# Tuning a nanobody against an SRPBCC family protein

The target is an SRPBCC family protein from Actinomycetota.

Target sequence: MAESVKDSIDISATAEEIFDVATDFEKYPEWNPQIKKVKILETDEDGYATEVWFEVDAKVRKVKYTLEYDYSKWPKGYSWKLVEGDVKKLSGSYKFDEFEDVTDVTYQLSIDPGFSVPGFLKRQGEKQIVKGALEDLKKRVEKG

Starting nanobody, numbered sequentially along the chain: EVQLVESGGGLVQAGGSLRLSCVASGISVEKSILAWYRQPPGNERDWVATIMGSSTYYADSVKGRFTVSRDNAKNTLYLQMNSLEPEDTATYYCWDVGKMIWGQGTLVTVSS

Predicted complex (target, then binder):
């Protein structure tokens, strides 16, 4: 049975500021070193990217996938799921809980890479991915 | 730049031994969760062994025959393969679990 992994970090910014940074997908290669290319495939009436293609450098080969985004809870968070790509399943979400000058950012992730991974190893990998993503987002938001 | 480079593959007779190496750069093997995978010809990649902290884990098919280890000073992960069988024929890959980065692989061929 697949489990999701989540973690949280405090970022010194408003939920809207974090949302804007996290959804500025074309800028991801500037601060997420494994993401090499991003293409916005679809946008909604408000200009938010609802379908985004990614190319991630796994060194020996590139991993490519397309995610569909749901912004119905803007600016308190958003979620995504796999449309198609080099993984079997991929879903996740951000939740932004703003309190005064700080936002508690929760990141939840579930990945099925399409090859056999023992359960304990899958959880540890997802934990490291989630922690890294939160730390990178914090640096990007607070730097700028 | 994170890079994993496997070596040590080759042709070996059944019953023989080989030691594979995975030299890492841009990460610390001591602080990383690293795994060995193998891809038999025409098949999907299968998990072989993992080192995580001071703990090691093995697939049932290799337990007792293979040993994963590391040399922190050389930033290198090893796979000692003993009592090799033709079924062990595969390209062997080193994988960084947290960064999801693969090495290029090293081919092991076990002949009967």
């Amino acid at each position: 049975m697949a489990e999701s992994v989540k973690d949280s970090i405090d970022i010194s910014a408003t939920a809207e500021e974090i949302f804007d940074v996290a959804t500025d997908f074309e800028k991801y290669p500037e601060w997420n070193p494994q993401i090499k290319k991003v293409k916005i495939l679809e946008t909604d009436e408000d200009g938010y990217a609802t379908e985004v293609w990614f190319e991630v450098d796994a060194k020996v080969r590139k991993v490519k996938y397309t995610l569909e985004y749901d912004y119905s809870k803007w600016p308190k968070g958003y979620s995504w799921k796999l449309v198609e790509g080099d993984v079997k399943k991929l879903s996740g979400s951000y939740k932004f809980d703003e309190f005064e000058d700080v936002t508690d950012v929760t990141y939840q992730l579930s990945i099925d890479p399409g090859f056999s991974v023992p359960g304990f190893l899958k959880r540890q990998g997802e934990k490291q991915i989630v922690k890294g993503a939160l730390e990178d987002l914090k640096k990007r938001v607070e730097k700028g | 730049e994170v890079q994993l480079v496997e070596s040590g593959g080759g042709l070996v007779q059944a019953g023989g031994s080989l030691r594979l190496s995975c030299v890492a750069s841009g990460i610390s093997v001591e602080k990383s969760i690293l795994a060995w995978y193998r891809q038999p010809p025409g098949n999907e990649r299968d998990w072989v062994a993992t080192i995580m902290g001071s703990s090691t884990y093995y697939a049932d098919s290799v337990k007792g025959r293979f040993t994963v280890s590391r040399d922190n000073a050389k930033n290198t992960l090893y796979l000692q393969m003993n009592s090799l069988e033709p079924e062990d024929t595969a390209t062997y890959y080193c994988w960084d679990v947290g960064k999801m980065i693969w090495g290029q692989g090293t081919l092991v061929t076990v002949s009967s």

All structures and binding outcomes here are computed predictions, not measurements.

## Design 1: M100→Y

Swapping M100→Y in the nanobody's CDR3 has a positive predicted effect. Methionine rests against the target's I129, and tyrosine keeps that contact while also reaching P113. A broad ring probably covers these nonpolar side chains better than a thin, flexible chain does. Elsewhere, the binder's Q3, T50 and V97 pick up contacts with the target's K59, L121 and G125, respectively. Y100 is carried forward.

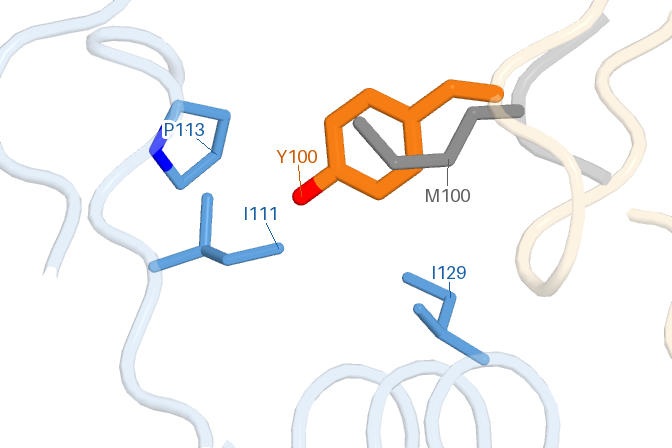
M100→Y beside the target's I111, P113 and I129, with the old side chain in gray, the new one in orange and target residues in blue. In every panel, a dashed line is a polar contact in that particular model; a bond that most other predictions lack is treated as absent in the text.

## Design 2: Y100→E

With Y100→E, the modelled interaction gets much weaker. The ring's contacts with the target's P113 and I129 give way to a complex that cannot be placed reliably. Glutamate's charge is likely costly to bury against such a nonpolar surface, so tyrosine stays.

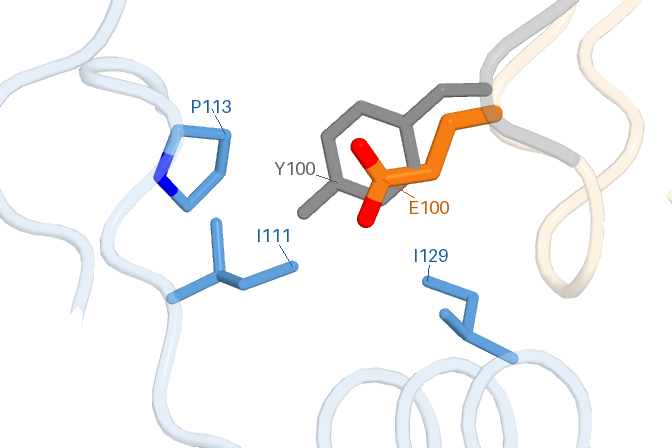
Y100→E with the target's I111, P113 and I129.

## Design 3: Y100→R

The predicted effect of Y100→R is strongly negative. Again, no trustworthy arrangement of the two proteins emerges. Since both signs of charge fare badly, the target's P113 and I129 seem to call for an uncharged partner. Design 1 remains the best design so far.

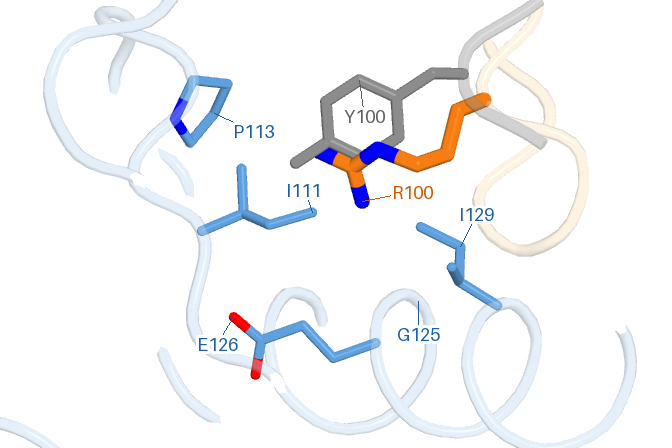
Y100→R near the target's I111, P113, G125, E126 and I129.

## Design 4: A35→T and G98→L

Making A35→T in CDR1 together with G98→L in CDR3 strengthens the modelled interaction. Alanine only grazes the target's L121, whereas threonine sits against it. Glycine hardly reaches G125, Q128 and I129 on the target's helix, while leucine contacts them all and hydrogen-bonds to Q34 through its backbone.

The binder's V2 also gains backbone hydrogen bonds with the target's D57 and K59, and Y100 reaches V87. In exchange, the T50–L121 and V97–G125 contacts and K99's bond to Q34 disappear (binder residues first). Both swaps plausibly fill empty space, but this design cannot apportion the credit. Both are kept.

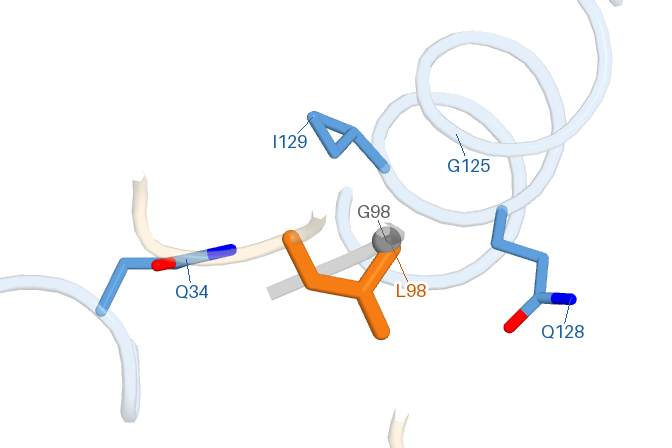
G98→L with the target's Q34, G125, Q128 and I129.

## Design 5: Y57→L

In CDR2, Y57→L makes the modelled interaction far weaker. Tyrosine lies against the target's F120, and with leucine the binding geometry becomes uncertain. Leucine is hydrophobic too, so the missing ingredient may be the reach and flat face of an aromatic ring. Y57 is retained.

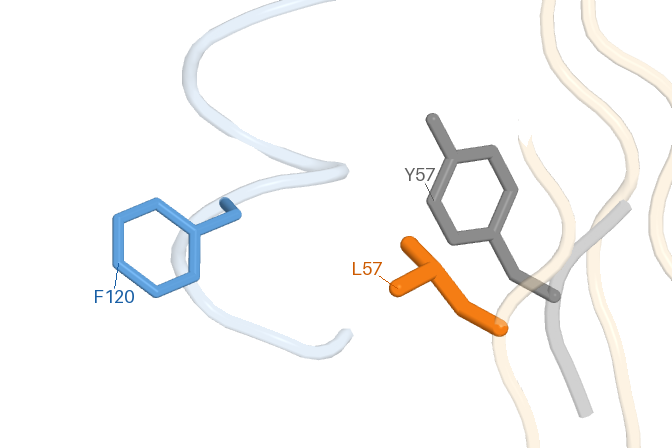
Y57→L next to the target's F120.

## Design 6: L98→M

L98→M has a large negative predicted effect. Of leucine's contacts with the target's G125, Q128 and I129, methionine keeps only Q128, and the backbone bond to Q34 shifts to the binder's K99. The binder's V2 loses its bonds to D57 and K59, and I33 leaves Q128. An E1 salt bridge to the target's K59 and a V97 contact with G125 do not compensate.

Leucine's branched shape may seat CDR3 against the helix in a way that a straight chain cannot. Design 4 is still the best design so far.

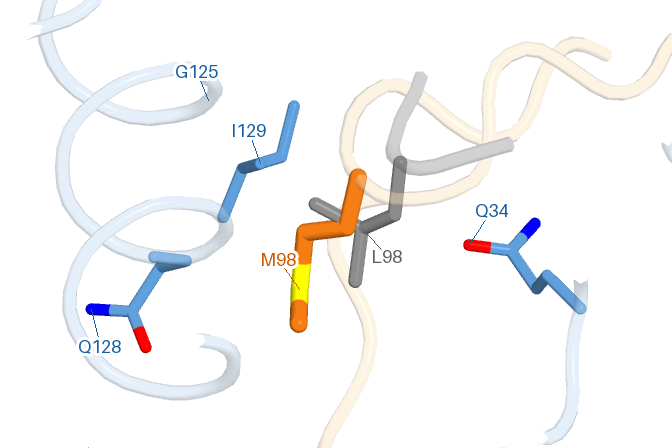
L98→M among the target's Q34, G125, Q128 and I129.

## Design 7: L98→D

The modelled interaction weakens sharply with L98→D. No dependable placement of the binder is found, so the new contacts are unknown. Aspartate probably suffers from bringing a short, charged group to the spot where leucine covers the target's G125, Q128 and I129. Leucine stays.

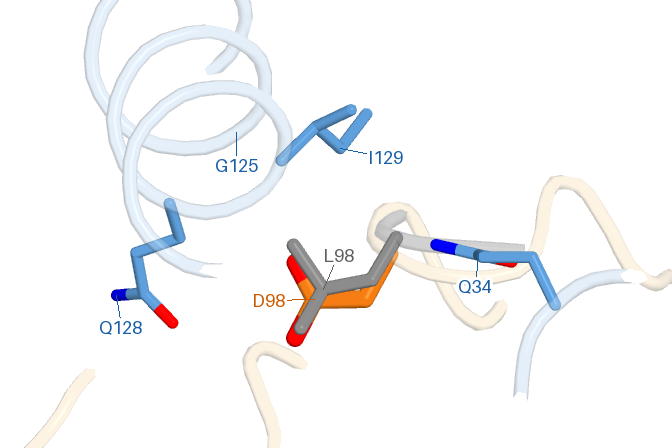
L98→D laid onto the earlier design's pose, with the target's Q34, G125, Q128 and I129.

## Design 8: Y57→M and Y100→R

For Y57→M combined with Y100→R, the predicted effect is heavily negative. The pair removes one ring from the target's F120 and another from V87, I111 and P113, and leaves the complex poorly defined. Arginine alone was already very damaging in design 3, so this says little about methionine at 57. Neither swap is kept.

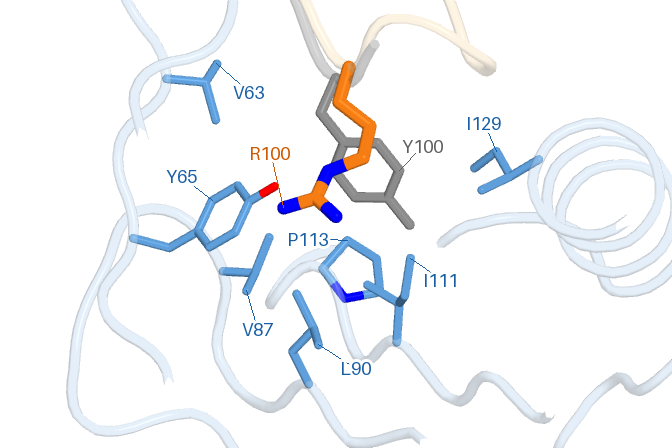
Y100→R laid onto the earlier design's pose, near the target's V63, V87, I111, P113 and I129.

## Design 9: K99→T

Changing K99→T in CDR3 gives a stronger modelled interaction. Lysine hydrogen-bonds to the backbone of the target's P33, while threonine gives that up and nestles against Q34. The binder's T50 regains its contact with L121, and E1 loses a salt bridge to the target's K36.

A compact, polar side chain may fit this polar loop more easily than a long, mobile one. This becomes the best design so far.

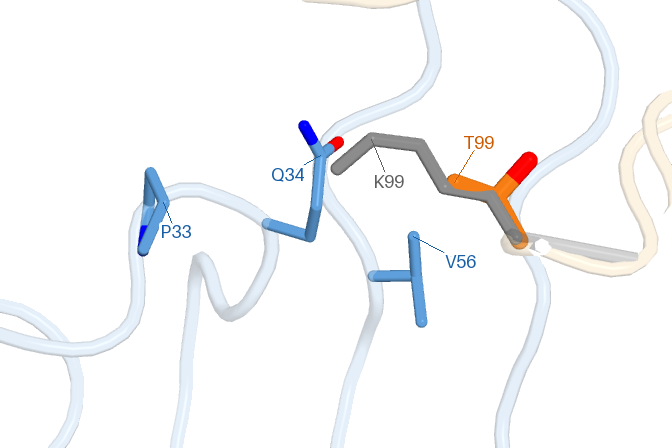
K99→T beside the target's P33, Q34 and V56.

## Design 10: T50→V

The CDR2 swap T50→V is positive in its predicted effect. Threonine touches the target's L121, and valine touches F120 as well. The two are nearly the same shape, but valine has a methyl in place of the hydroxyl, which likely suits this greasy face of the helix. V50 is carried forward.

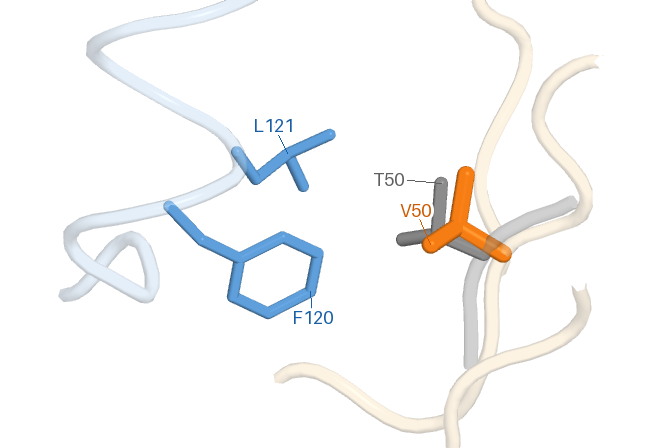
T50→V with the target's F120 and L121.

## Design 11: Y100→M

Returning to methionine with Y100→M weakens the modelled interaction. Tyrosine by now spans the target's V63, V87, I111 and P113, whereas methionine reaches only V87. The binder's I101 picks up V63 and its V2 meets A58, but the loss stands. As in design 1, the ring appears to fill this hydrophobic patch better, and it stays.

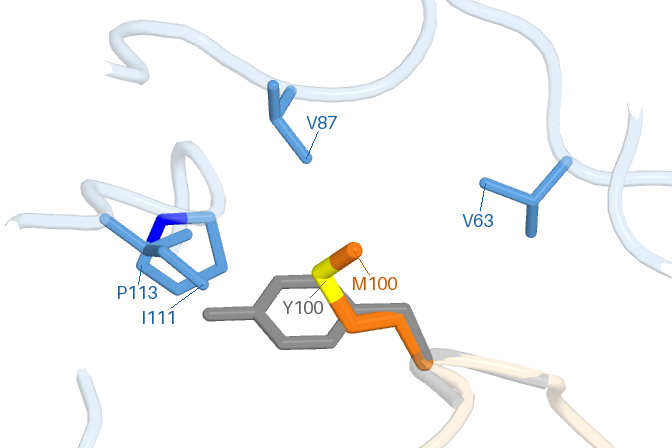
Y100→M against the target's V63, V87, I111 and P113.

## Design 12: T99→V

T99→V has a negative predicted effect. Both residues contact the target's Q34, and the only contact lost is between the binder's Y100 and the target's V63, so the contacts explain little. The hydroxyl-to-methyl exchange that helped beside F120 and L121 may be less welcome next to a polar glutamine. Design 10 remains the best design so far.

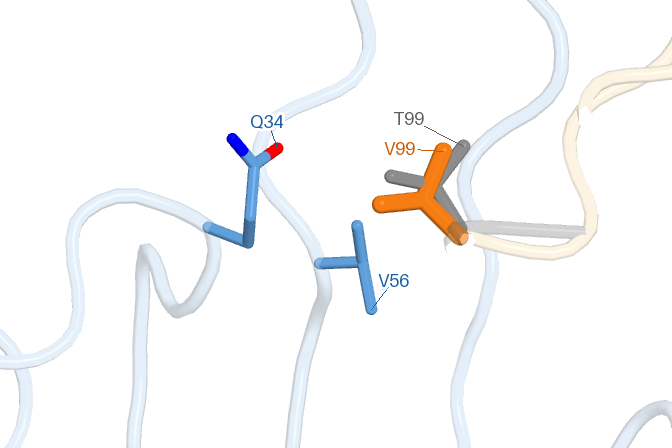
T99→V near the target's Q34 and V56.

## Design 13: Y57→F

With Y57→F, the modelled interaction is essentially unchanged. Phenylalanine meets the target's F120 just as tyrosine does. Set beside the leucine result, this suggests that the ring matters and the hydroxyl is dispensable. With nothing gained, Y57 stays.

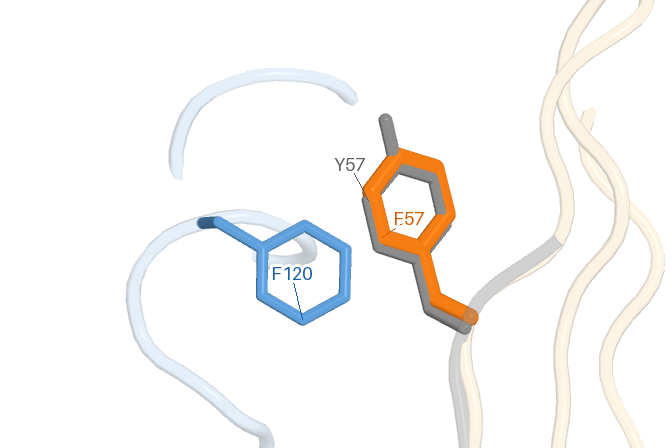
Y57→F alongside the target's F120.

## Design 14: L98→G

Reverting L98→G leaves the modelled interaction far weaker. Leucine presses against the target's G125 and Q128, while glycine only skims the helix. The binder's E1 and V2 lose their backbone bonds to the target's D57–K59 loop. New contacts from E1 to K59, V97 to G125 and T99 to Q34 fall short of making up for it.

Because T35 is still present, this swap shows that leucine contributes in its own right. Methionine at 98 also cost the V2 bonds, hinting that leucine helps position the binder's N-terminus too. L98 is retained.

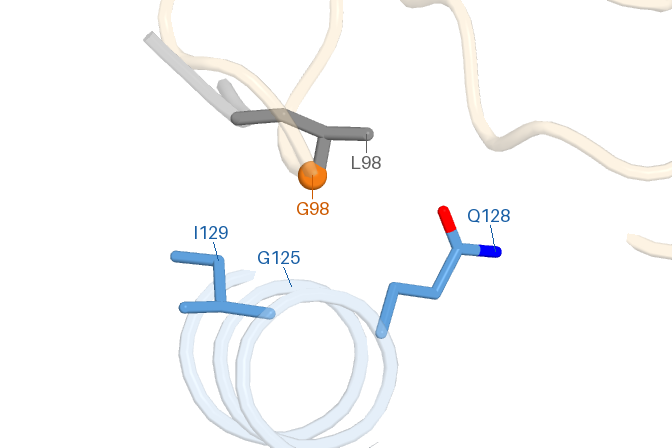
L98→G with the target's G125, Q128 and I129.

## Design 15: V97→A

The predicted effect of V97→A in CDR3 is about neutral. Valine leans on the target's L121, and alanine only brushes L121, G125 and I129. The binder's V50 also loses L121 and its Y100 loses V63, and the contacts do not explain why this costs so little. Valine's extra bulk seems optional, but it stays in the best design so far.

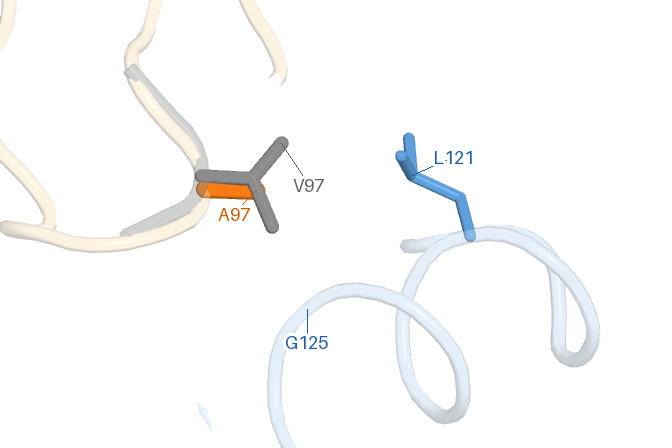
V97→A near the target's L121 and G125.

## Design 16: V97→P and I101→E

Pairing V97→P with I101→E in CDR3 produces a much weaker modelled interaction. Valine contacts the target's L121 and isoleucine contacts V56 and A58, but the variant has no reliable bound position. Proline could distort the loop's backbone, and glutamate puts a charge against nonpolar side chains. Either or both could be responsible, and neither is kept.

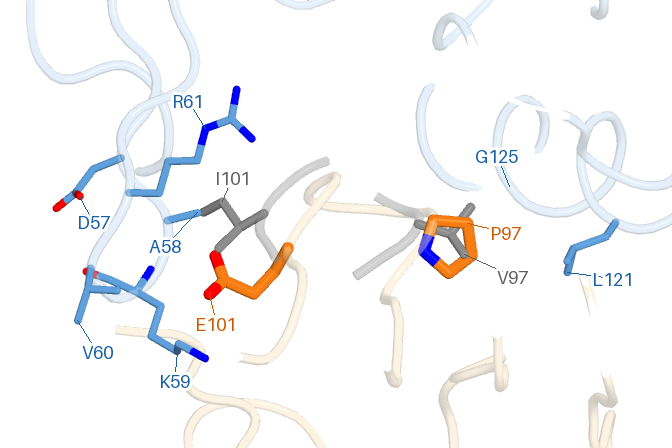
V97→P and I101→E with the target's D57, A58, K59, V60, R61, L121 and G125.

## Design 17: V97→N

V97→N has a strongly negative predicted effect. Asparagine keeps valine's contact with the target's L121 and adds a hydrogen bond to its backbone, while the binder's Y100 loses V63. Alanine lost that same contact at little cost, so the likelier problem is a polar amide in hydrophobic surroundings, which the new bond may not repay. Valine stays.

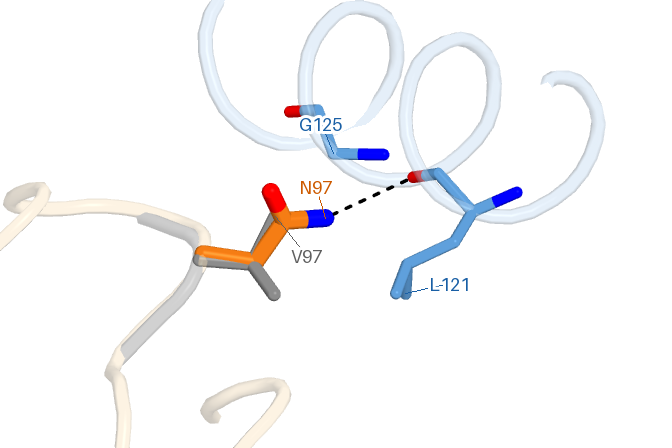
V97→N beside the target's L121 and G125.

## The final design

Design 10 is the best overall, carrying A35→T, T50→V, G98→L, K99→T and M100→Y. Its modelled interaction is far stronger than the starting nanobody's, and its interface is predicted with confidence.

Final sequence: EVQLVESGGGLVQAGGSLRLSCVASGISVEKSILTWYRQPPGNERDWVAVIMGSSTYYADSVKGRFTVSRDNAKNTLYLQMNSLEPEDTATYYCWDVLTYIWGQGTLVTVSS

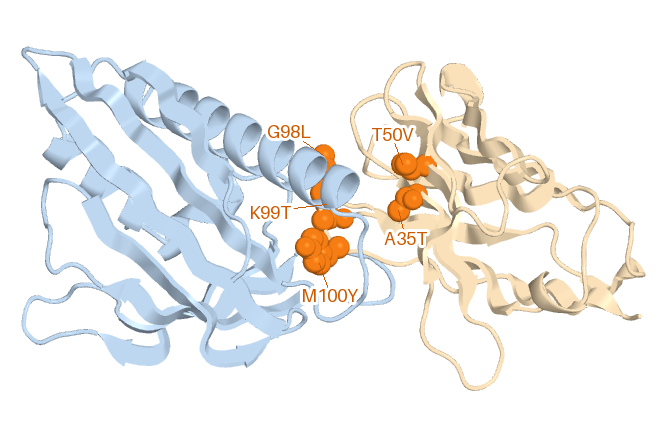
The whole final complex, with the target in pale blue, the binder in pale orange and the side chains that differ from the start as orange spheres.

## What this target wants from a binder

The predictions favor nonpolar cover for the target's helix around F120 and L121. At binder position 57 that means an aromatic ring, either tyrosine or phenylalanine. Valine beats threonine at 50, and a small nonpolar residue, valine or alanine, suits 97. T35 also contacts L121, though its own contribution was never isolated.

In CDR3, the predictions favor leucine at 98 against the target's G125 and Q128, and tyrosine at 100 across V63, V87, I111 and P113. Position 99 faces the polar Q34 and does best with threonine, ahead of lysine or valine.

Several unchanged binder residues complete the modelled interface, although none was tested alone. Y37, W95 and W102 surround the target's F115, W47 and M52 help cover F120, I33 meets Q124 and Q128, and I101 rests on V56 and A58. The N-terminus hydrogen-bonds to the target's D57–K59 loop.

The predictions argue against charge at 98 or 100, asparagine at 97, leucine in place of the ring at 57, and proline at 97 combined with glutamate at 101. Hydrophobicity alone is not enough: methionine trails at both 98 and 100, so shape appears to matter as well.